Recognition of a DUF4232 domain by a nanobody

The target was a DUF4232 domain-containing protein from Micrococcaceae: MQDQLGGGAAGSVYRTLRLTNTSEQTCTVEGYPGVSFVDAAGAQIGAPAAREDSAVVPLSVDPGSSVSAVLQQTNAQNYGEQCDLAPAAGLRVYPPGATDSIVLPQELPACSADSIVLMHVGPLQPAY

The starting binder was a 112-residue nanobody: EVQLVESGGGLVQAGGSLRLSCVASGINVADSLMAWYRQPPGNERDWVATIGKGWGLEADSVKGRFTVSRDNAKNTLYLQMNSLEPEDTATYYCWDFRSRIWGQGTLVTVSS

A model of the two together, with the target as the first chain:
């Protein structure tokens, strides 16, 4: 039996997105990072990550300090033809309140279909 | 004409620290999306960290131990590596997403 969410052997993987404040100013962040697949040109592929329903806290982040969020990713190939597979060059991550994004390189297929949500993201939490 | 030059690698005992530098020319580090990768002996290059304008991302395998930063005045990207482990042994490369240029790499060897 295939488990598509929450940790089945063939279903999904979990990773931690660790975001470090690389500016010279302390900032306050709250909420969820935006996460989407992008192609080699930087264009979004399909639906962005859905937000997990979890407690959100405001965090103060000094220069050089970090926060983290858990990202659950499912395998696009598990969704058949409705996925409309497309190659991704990586994940684009928008920290809350940011006007720019960062890319996490990842060469796995994504779904072009907006109806399929491959990823779920938790809220930012303190990191060490 | 983009050029990236890494330095700071060497031999270090497990538990030790190193700071790698990537000096850039032909691009402005302050406005660039750049990354560190590493290639362990006999393996493919693995992503280590990406730095954007105000935030950086680090890979799960190095989180809490490695920190990416930059010095815009020196046009230099840094990777601070703490609590080094033998599995961190690799040649470390910096990468510029826009120009798609690699540096020559700097070897880090962590002994147990």
């Amino acid at each position: 039996m295939q488990d598509q969410l929450g940790g089945g052997a063939a279903g999904s993987v979990y990773r931690t997105l660790r975001l470090t404040n690389t500016s010279e100013q302390t900032c306050t962040v709250e909420g969820y990072p935006g996460v989407s697949f992008v192609d080699a040109a930087g264009a979004q592929i399909g639906a962005p990550a859905a937000r997990e329903d979890s407690a959100v806290v405001p965090l103060s982040v000094d220069p050089g300090s970090s926060v983290s969020a858990v990202l659950q990713q499912t395998n696009a190939q598990n969704y058949g033809e409705q996925c409309d597979l497309a190659p991704a060059a990586g994940l684009r991550v928008y920290p809350p309140g940011a006007t720019d994004s960062i890319v996490l390189p990842q060469e796995l297929p994504a779904c072009s279909a907006d109806s399929i949500v491959l990823m779920h993201v938790g809220p930012l939490q303190p990191a060490y | 004409e983009v050029q990236l030059v890494e330095s700071g690698g060497g031999l270090v005992q497990a538990g030790g620290s190193l700071r790698l530098s990537c000096v850039a020319s032909g691009i402005n580090v302050a406005d660039s999306l750049m990354a560190w990768y590493r290639q362990p002996p006999g393996n493919e290059r693995d992503w280590v960290a990406t730095i954007g304008k105000g935030w950086g991302l680090e890979a799960d395998s190095v989180k809490g131990r490695f920190t990416v930063s930059r010095d815009n005045a020196k046009n230099t990207l840094y990777l601070q590596m703490n609590s080094l482990e033998p599995e961190d042994t690799a040649t470390y490369y910096c990468w510029d997403f826009r120009s798609r240029i690699w540096g020559q790499g700097t070897l880090v060897t962590v002994s147990s």

Residues are numbered sequentially along each chain, without an antibody numbering scheme. All structures and binding effects described here were computed, and none is an experimental observation.

The site consisted of target strands around T16 to N21 and I102 to P105, with neighbouring loops. The binder's CDR2 formed backbone hydrogen bonds along target R18, T20 and T22, while its W55 and L57 lay against largely nonpolar residues. L33 in CDR1, F97 in CDR3 and framework residues Y37 and W47 covered the target's I102 to P105 strand. Each design was compared with the best so far, called the template, which was replaced only when a design outranked it.

The first design, L33V/F97Y, ranked lower than the starting nanobody. Binder L33 had rested on target I102 and V103, and F97 on P105. The variant could not be placed reliably, and neither the shorter valine nor the added hydroxyl could be singled out.

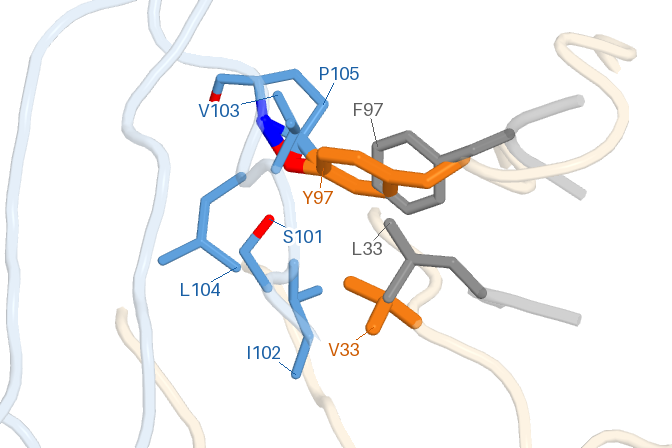
L33V/F97Y beside target S101 to P105, with old side chains in gray, new ones in orange and target residues in blue. The close-ups each come from a single predicted structure, whose polar contacts are dashed; only those that persist from model to model count as bonds in the text.

G52A/E58M was predicted to bind worse. Binder G52 had only grazed the target, whereas E58 had made a salt bridge to target R18 and a hydrogen bond to T20. Methionine cannot pair with arginine by charge, a plausible cost, but the new geometry was uncertain and the alanine may have contributed.

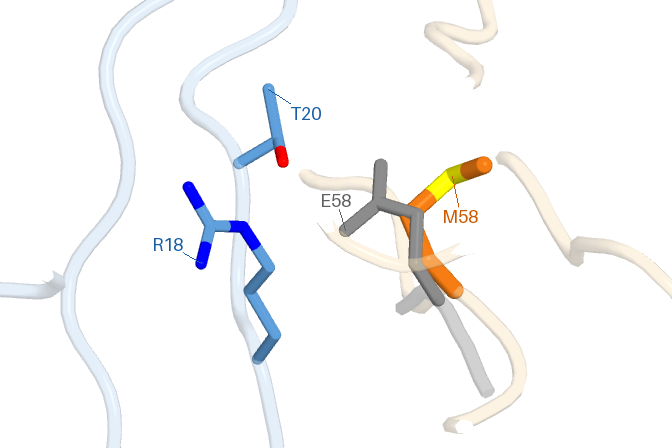
E58M beside target R18 and T20.

G54A was predicted to be beneficial and entered the template. Alanine kept the glycine's backbone hydrogen bonds to target T22 and added one to S23, although binder K63 lost contact with target T16. Being less flexible than glycine, alanine may have steadied this part of CDR2.

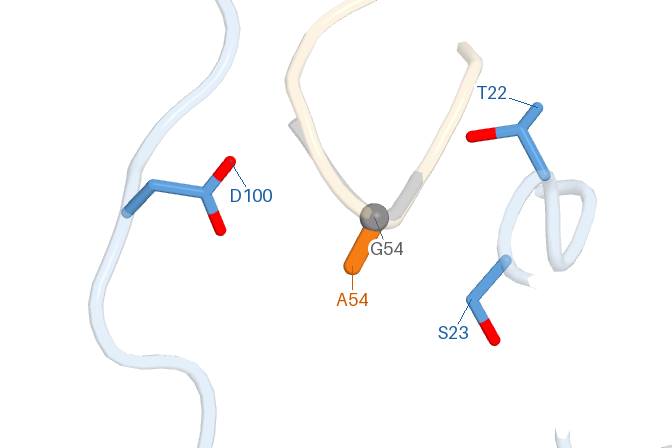
G54A with target T22, S23 and D100.

W55S was expected to hurt severely. The tryptophan had lain among target L19, T20, N21, C27, V29, V61 and P95. Serine could cover little of this largely hydrophobic surface, which probably explained why no convincing complex emerged.

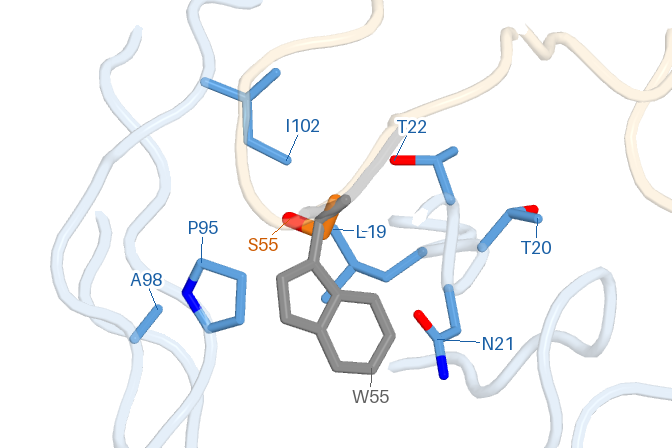
W55S overlaid on the template's pose, near target L19, T20, N21 and P95.

F97N ranked far lower and left the binding mode unresolved. In this template the phenylalanine only brushed target V103 and P105. A small polar amide may have suited those nonpolar residues poorly, but such light contacts did not explain the size of the loss.

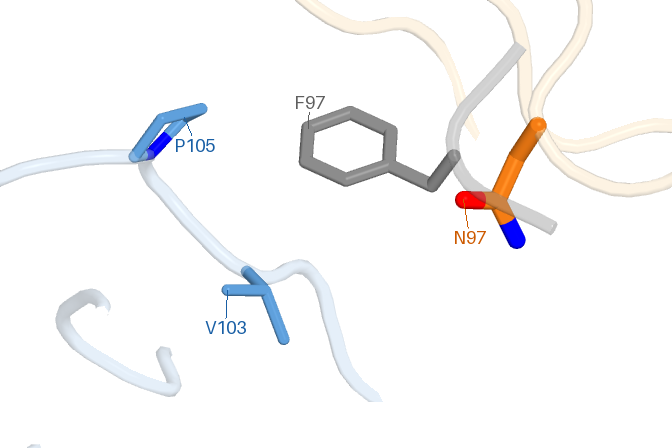
F97N with target V103 and P105.

L33M was predicted to stabilize the complex greatly and was carried forward alongside G54A. Methionine touched the same target residues as leucine, I102 and V103, so no new partner accounted for the gain. Its longer, unbranched side chain may have fitted more closely around these two branched residues.

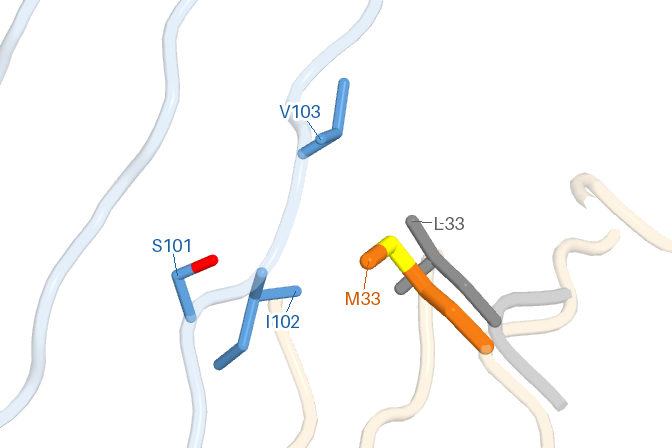
L33M against target S101, I102 and V103.

With F97I, predicted binding worsened. The phenylalanine now rested on target V103, whereas isoleucine found no lasting contact. Hydrophobicity alone seemed insufficient here without the reach or flat shape of the ring.

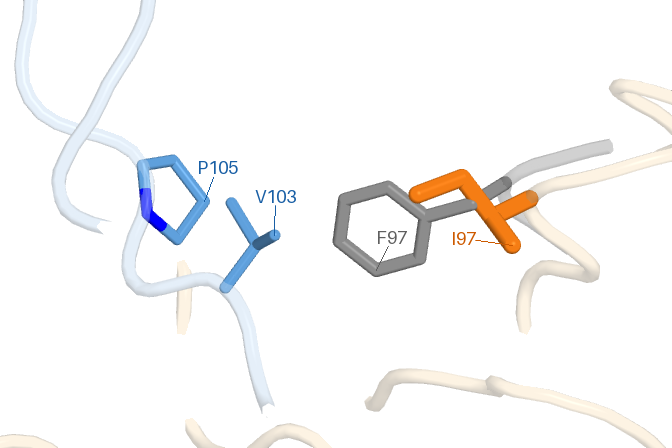
F97I near target V103 and P105.

A54L/E58W was predicted to be strongly deleterious. Leucine kept the backbone bonds to target T22 but lost the one to S23. Tryptophan retained a hydrogen bond to target T20 but gave up the backbone pairing with R18. A new contact between binder L57 and target V93 did not compensate. Either bulky replacement could have disturbed the alignment of CDR2.

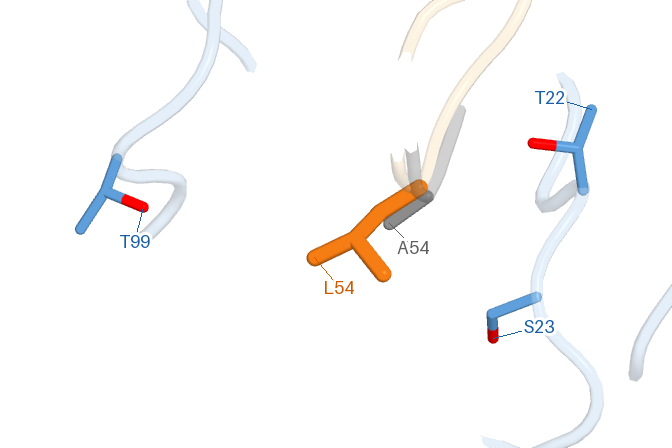
A54L with target T22, S23 and T99.

L57I/R100K was predicted to be neutral and was not retained. Isoleucine kept the leucine's contacts with target L19, I102 and L104 and exchanged L17 for V93, while lysine in CDR3 lost the arginine's glancing contact with target A40. Backbone bonds from binder A54 to target S23 and from binder E58 to target R18 also disappeared, suggesting that neither was indispensable.

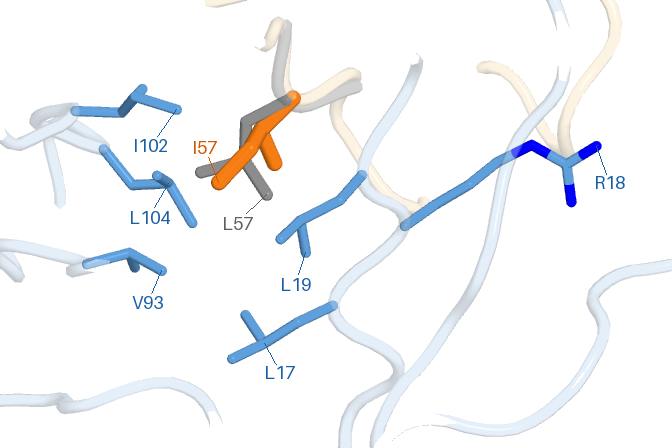
L57I among target L17, L19, V93, I102 and L104.

The W55H design ranked far below the template, with no dependable placement on the target. Histidine is aromatic, but its smaller, more polar ring probably could not replace the broad contact of tryptophan with target L19, V29, P95 and their neighbours.

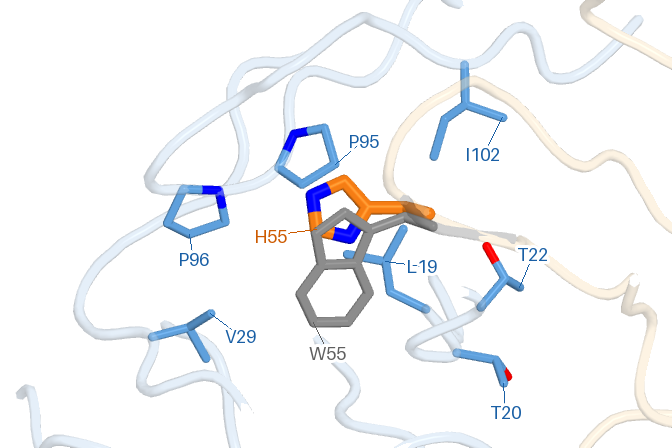
W55H overlaid on the template's pose, near target L19, V29, P95 and I102.

L57D was predicted to destabilize the complex severely. Leucine had sat among target L17, L19, I102 and L104. Although the variant's contacts could not be established, a carboxylate there would probably have shed water without finding a compensating partner.

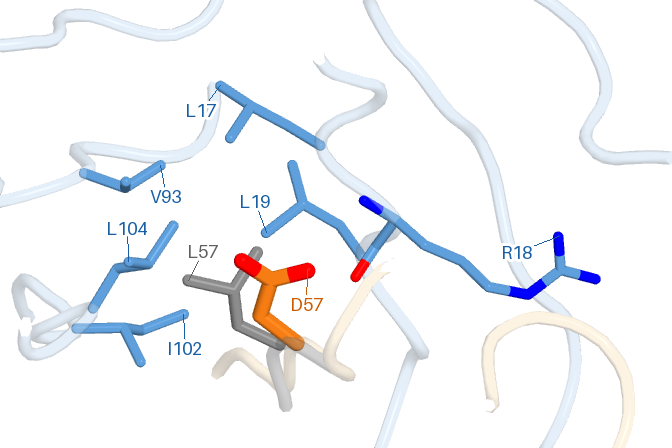
L57D superimposed on the template's pose, with target L17, L19, I102 and L104.

L57I/E58Y was predicted to bind worse. Isoleucine again traded target L17 for V93, and binder A54 again lost its bond to target S23. Tyrosine lay against target T20 without the glutamate's hydrogen bonds to T20 and the R18 backbone. Because L57I had appeared in a neutral design, the tyrosine was the likelier cause.

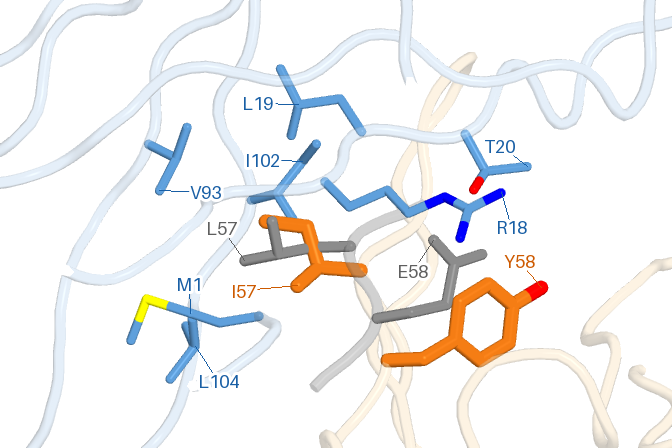
L57I/E58Y with target R18, L19, T20, V93, I102 and L104.

G56P/F97W ranked far lower, and its position on the target remained uncertain. Binder G56 had paired with the backbone of target T20. Proline has no amide hydrogen and restricts the backbone, so it may have broken this pairing, although tryptophan could also have crowded target V103, where the phenylalanine had rested.

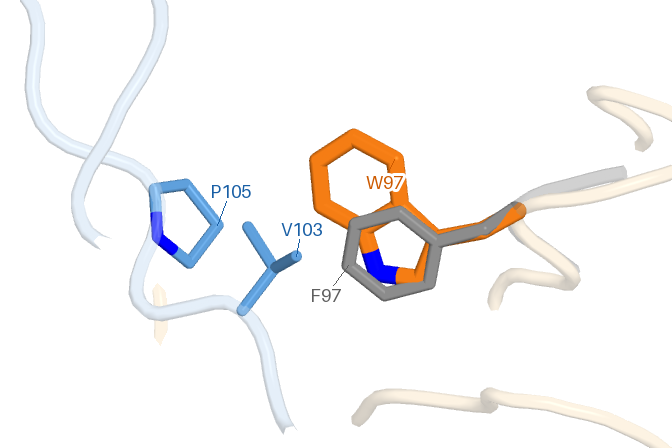
F97W superimposed on the template's pose, beside target V103 and P105.

G52T/L57K was expected to hurt greatly, and its complex was poorly defined. Lysine would have brought a positive charge to the hydrophobic patch under binder L57, suggesting that neither sign of charge suited it. However, threonine also added bulk where glycine had skimmed target T22 and D100, and the two effects could not be separated.

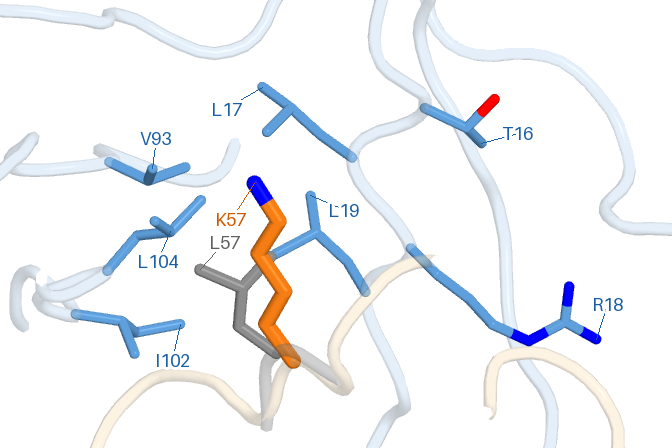
L57K laid onto the template's pose, among target L17, L19, I102 and L104.

For K53D/W55K, the prediction was much worse binding. Binder K53 had leaned on target D100 and hydrogen-bonded to it through the backbone, so an aspartate might have been repelled. No trustworthy arrangement was found, but the single swaps at position 55 suggested that losing the tryptophan could have been enough.

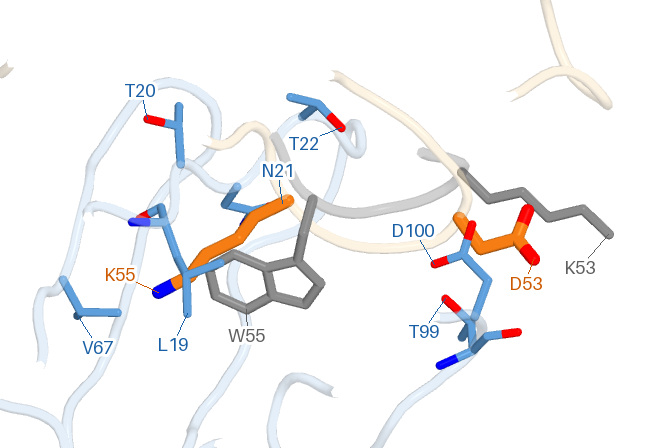
K53D/W55K overlaid on the template's pose, with target L19 to T22 and D100.

I51N, in CDR2, ranked lower. Asparagine preserved the isoleucine's contact with target T22 and even added a hydrogen bond to it, so the contacts did not explain the result. The new bond may not have repaid the cost of removing water from an amide.

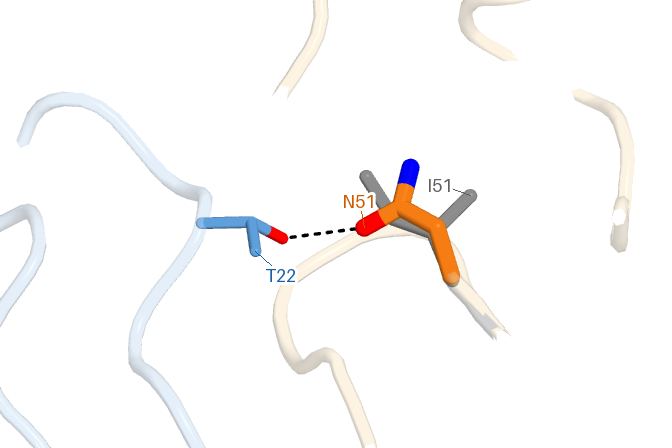
I51N beside target T22.

L57G/E58D was predicted to bind better, and both swaps joined the template. Glycine gave up the leucine's hydrophobic packing and only skimmed target R18, I102 and L104. Aspartate formed a salt bridge with target R18, whereas the glutamate in the preceding template had bonded to the R18 backbone and to T20. A more flexible backbone may have helped the shorter acid meet the arginine, but neither swap was tested alone.

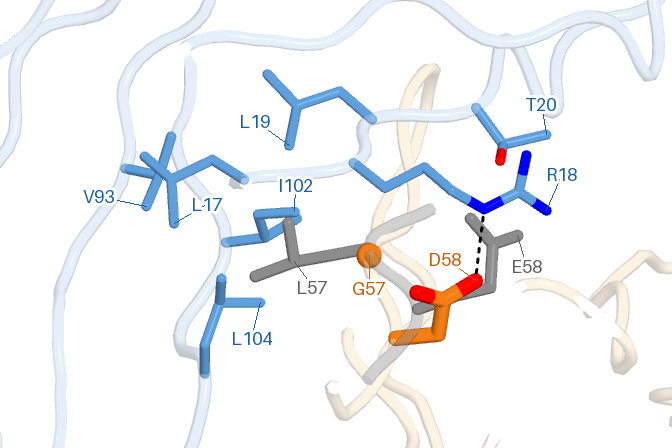
L57G/E58D with target L17 to T20, I102 and L104.

M33W was predicted to be highly deleterious. Tryptophan kept the methionine's contact with target V103 but lost I102, and binder F97 also lost its hold on V103. The rigid double ring was probably too large for a surface shared by two binder side chains.

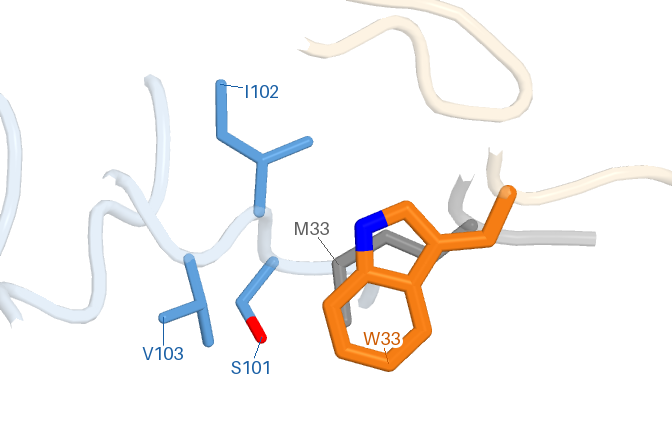
M33W against target S101, I102 and V103.

The best design carried L33M/G54A/L57G/E58D and ranked far higher than the starting nanobody, with a confidently predicted interface. Its sequence was: EVQLVESGGGLVQAGGSLRLSCVASGINVADSMMAWYRQPPGNERDWVATIGKAWGGDADSVKGRFTVSRDNAKNTLYLQMNSLEPEDTATYYCWDFRSRIWGQGTLVTVSS

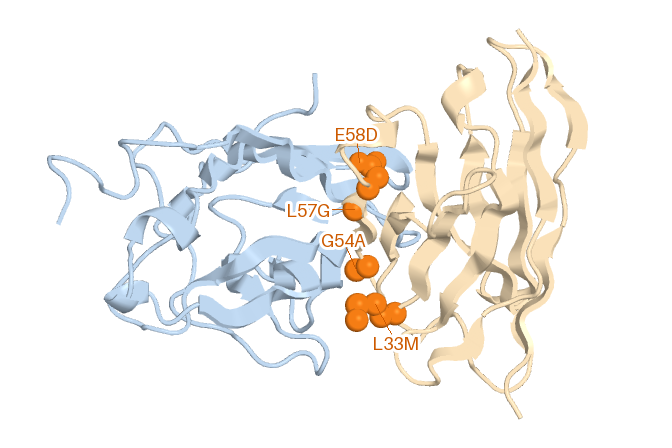
The final complex, with the target in pale blue, the binder in pale orange and the side chains that differ from the start as orange spheres.

The predictions favored a CDR2 that paired with the target backbone at T20 and T22, using small residues at binder positions 54 and 56, and that set W55 into the largely hydrophobic surface around target L19, V29 and P95. Alanine was preferred to glycine at position 54, and every design lacking the tryptophan ranked far lower. Across the target's I102 to P105 strand, they favored a flexible methionine at binder position 33 and phenylalanine at 97, with binder W47 and T50 also in contact. Acidic residues completed the final interface, binder D58 pairing with target R18 and binder D60 with target R15.

Binder position 57 did not need a large hydrophobic side chain, at least beside D58, but designs with a charge there fared very poorly. The predictions also argued against tryptophan at 33, asparagine at 51 and smaller side chains at 97. Proline at 56, larger residues at 52, leucine at 54 and loss of the acid at 58 were disfavored too, though each was seen only together with another swap.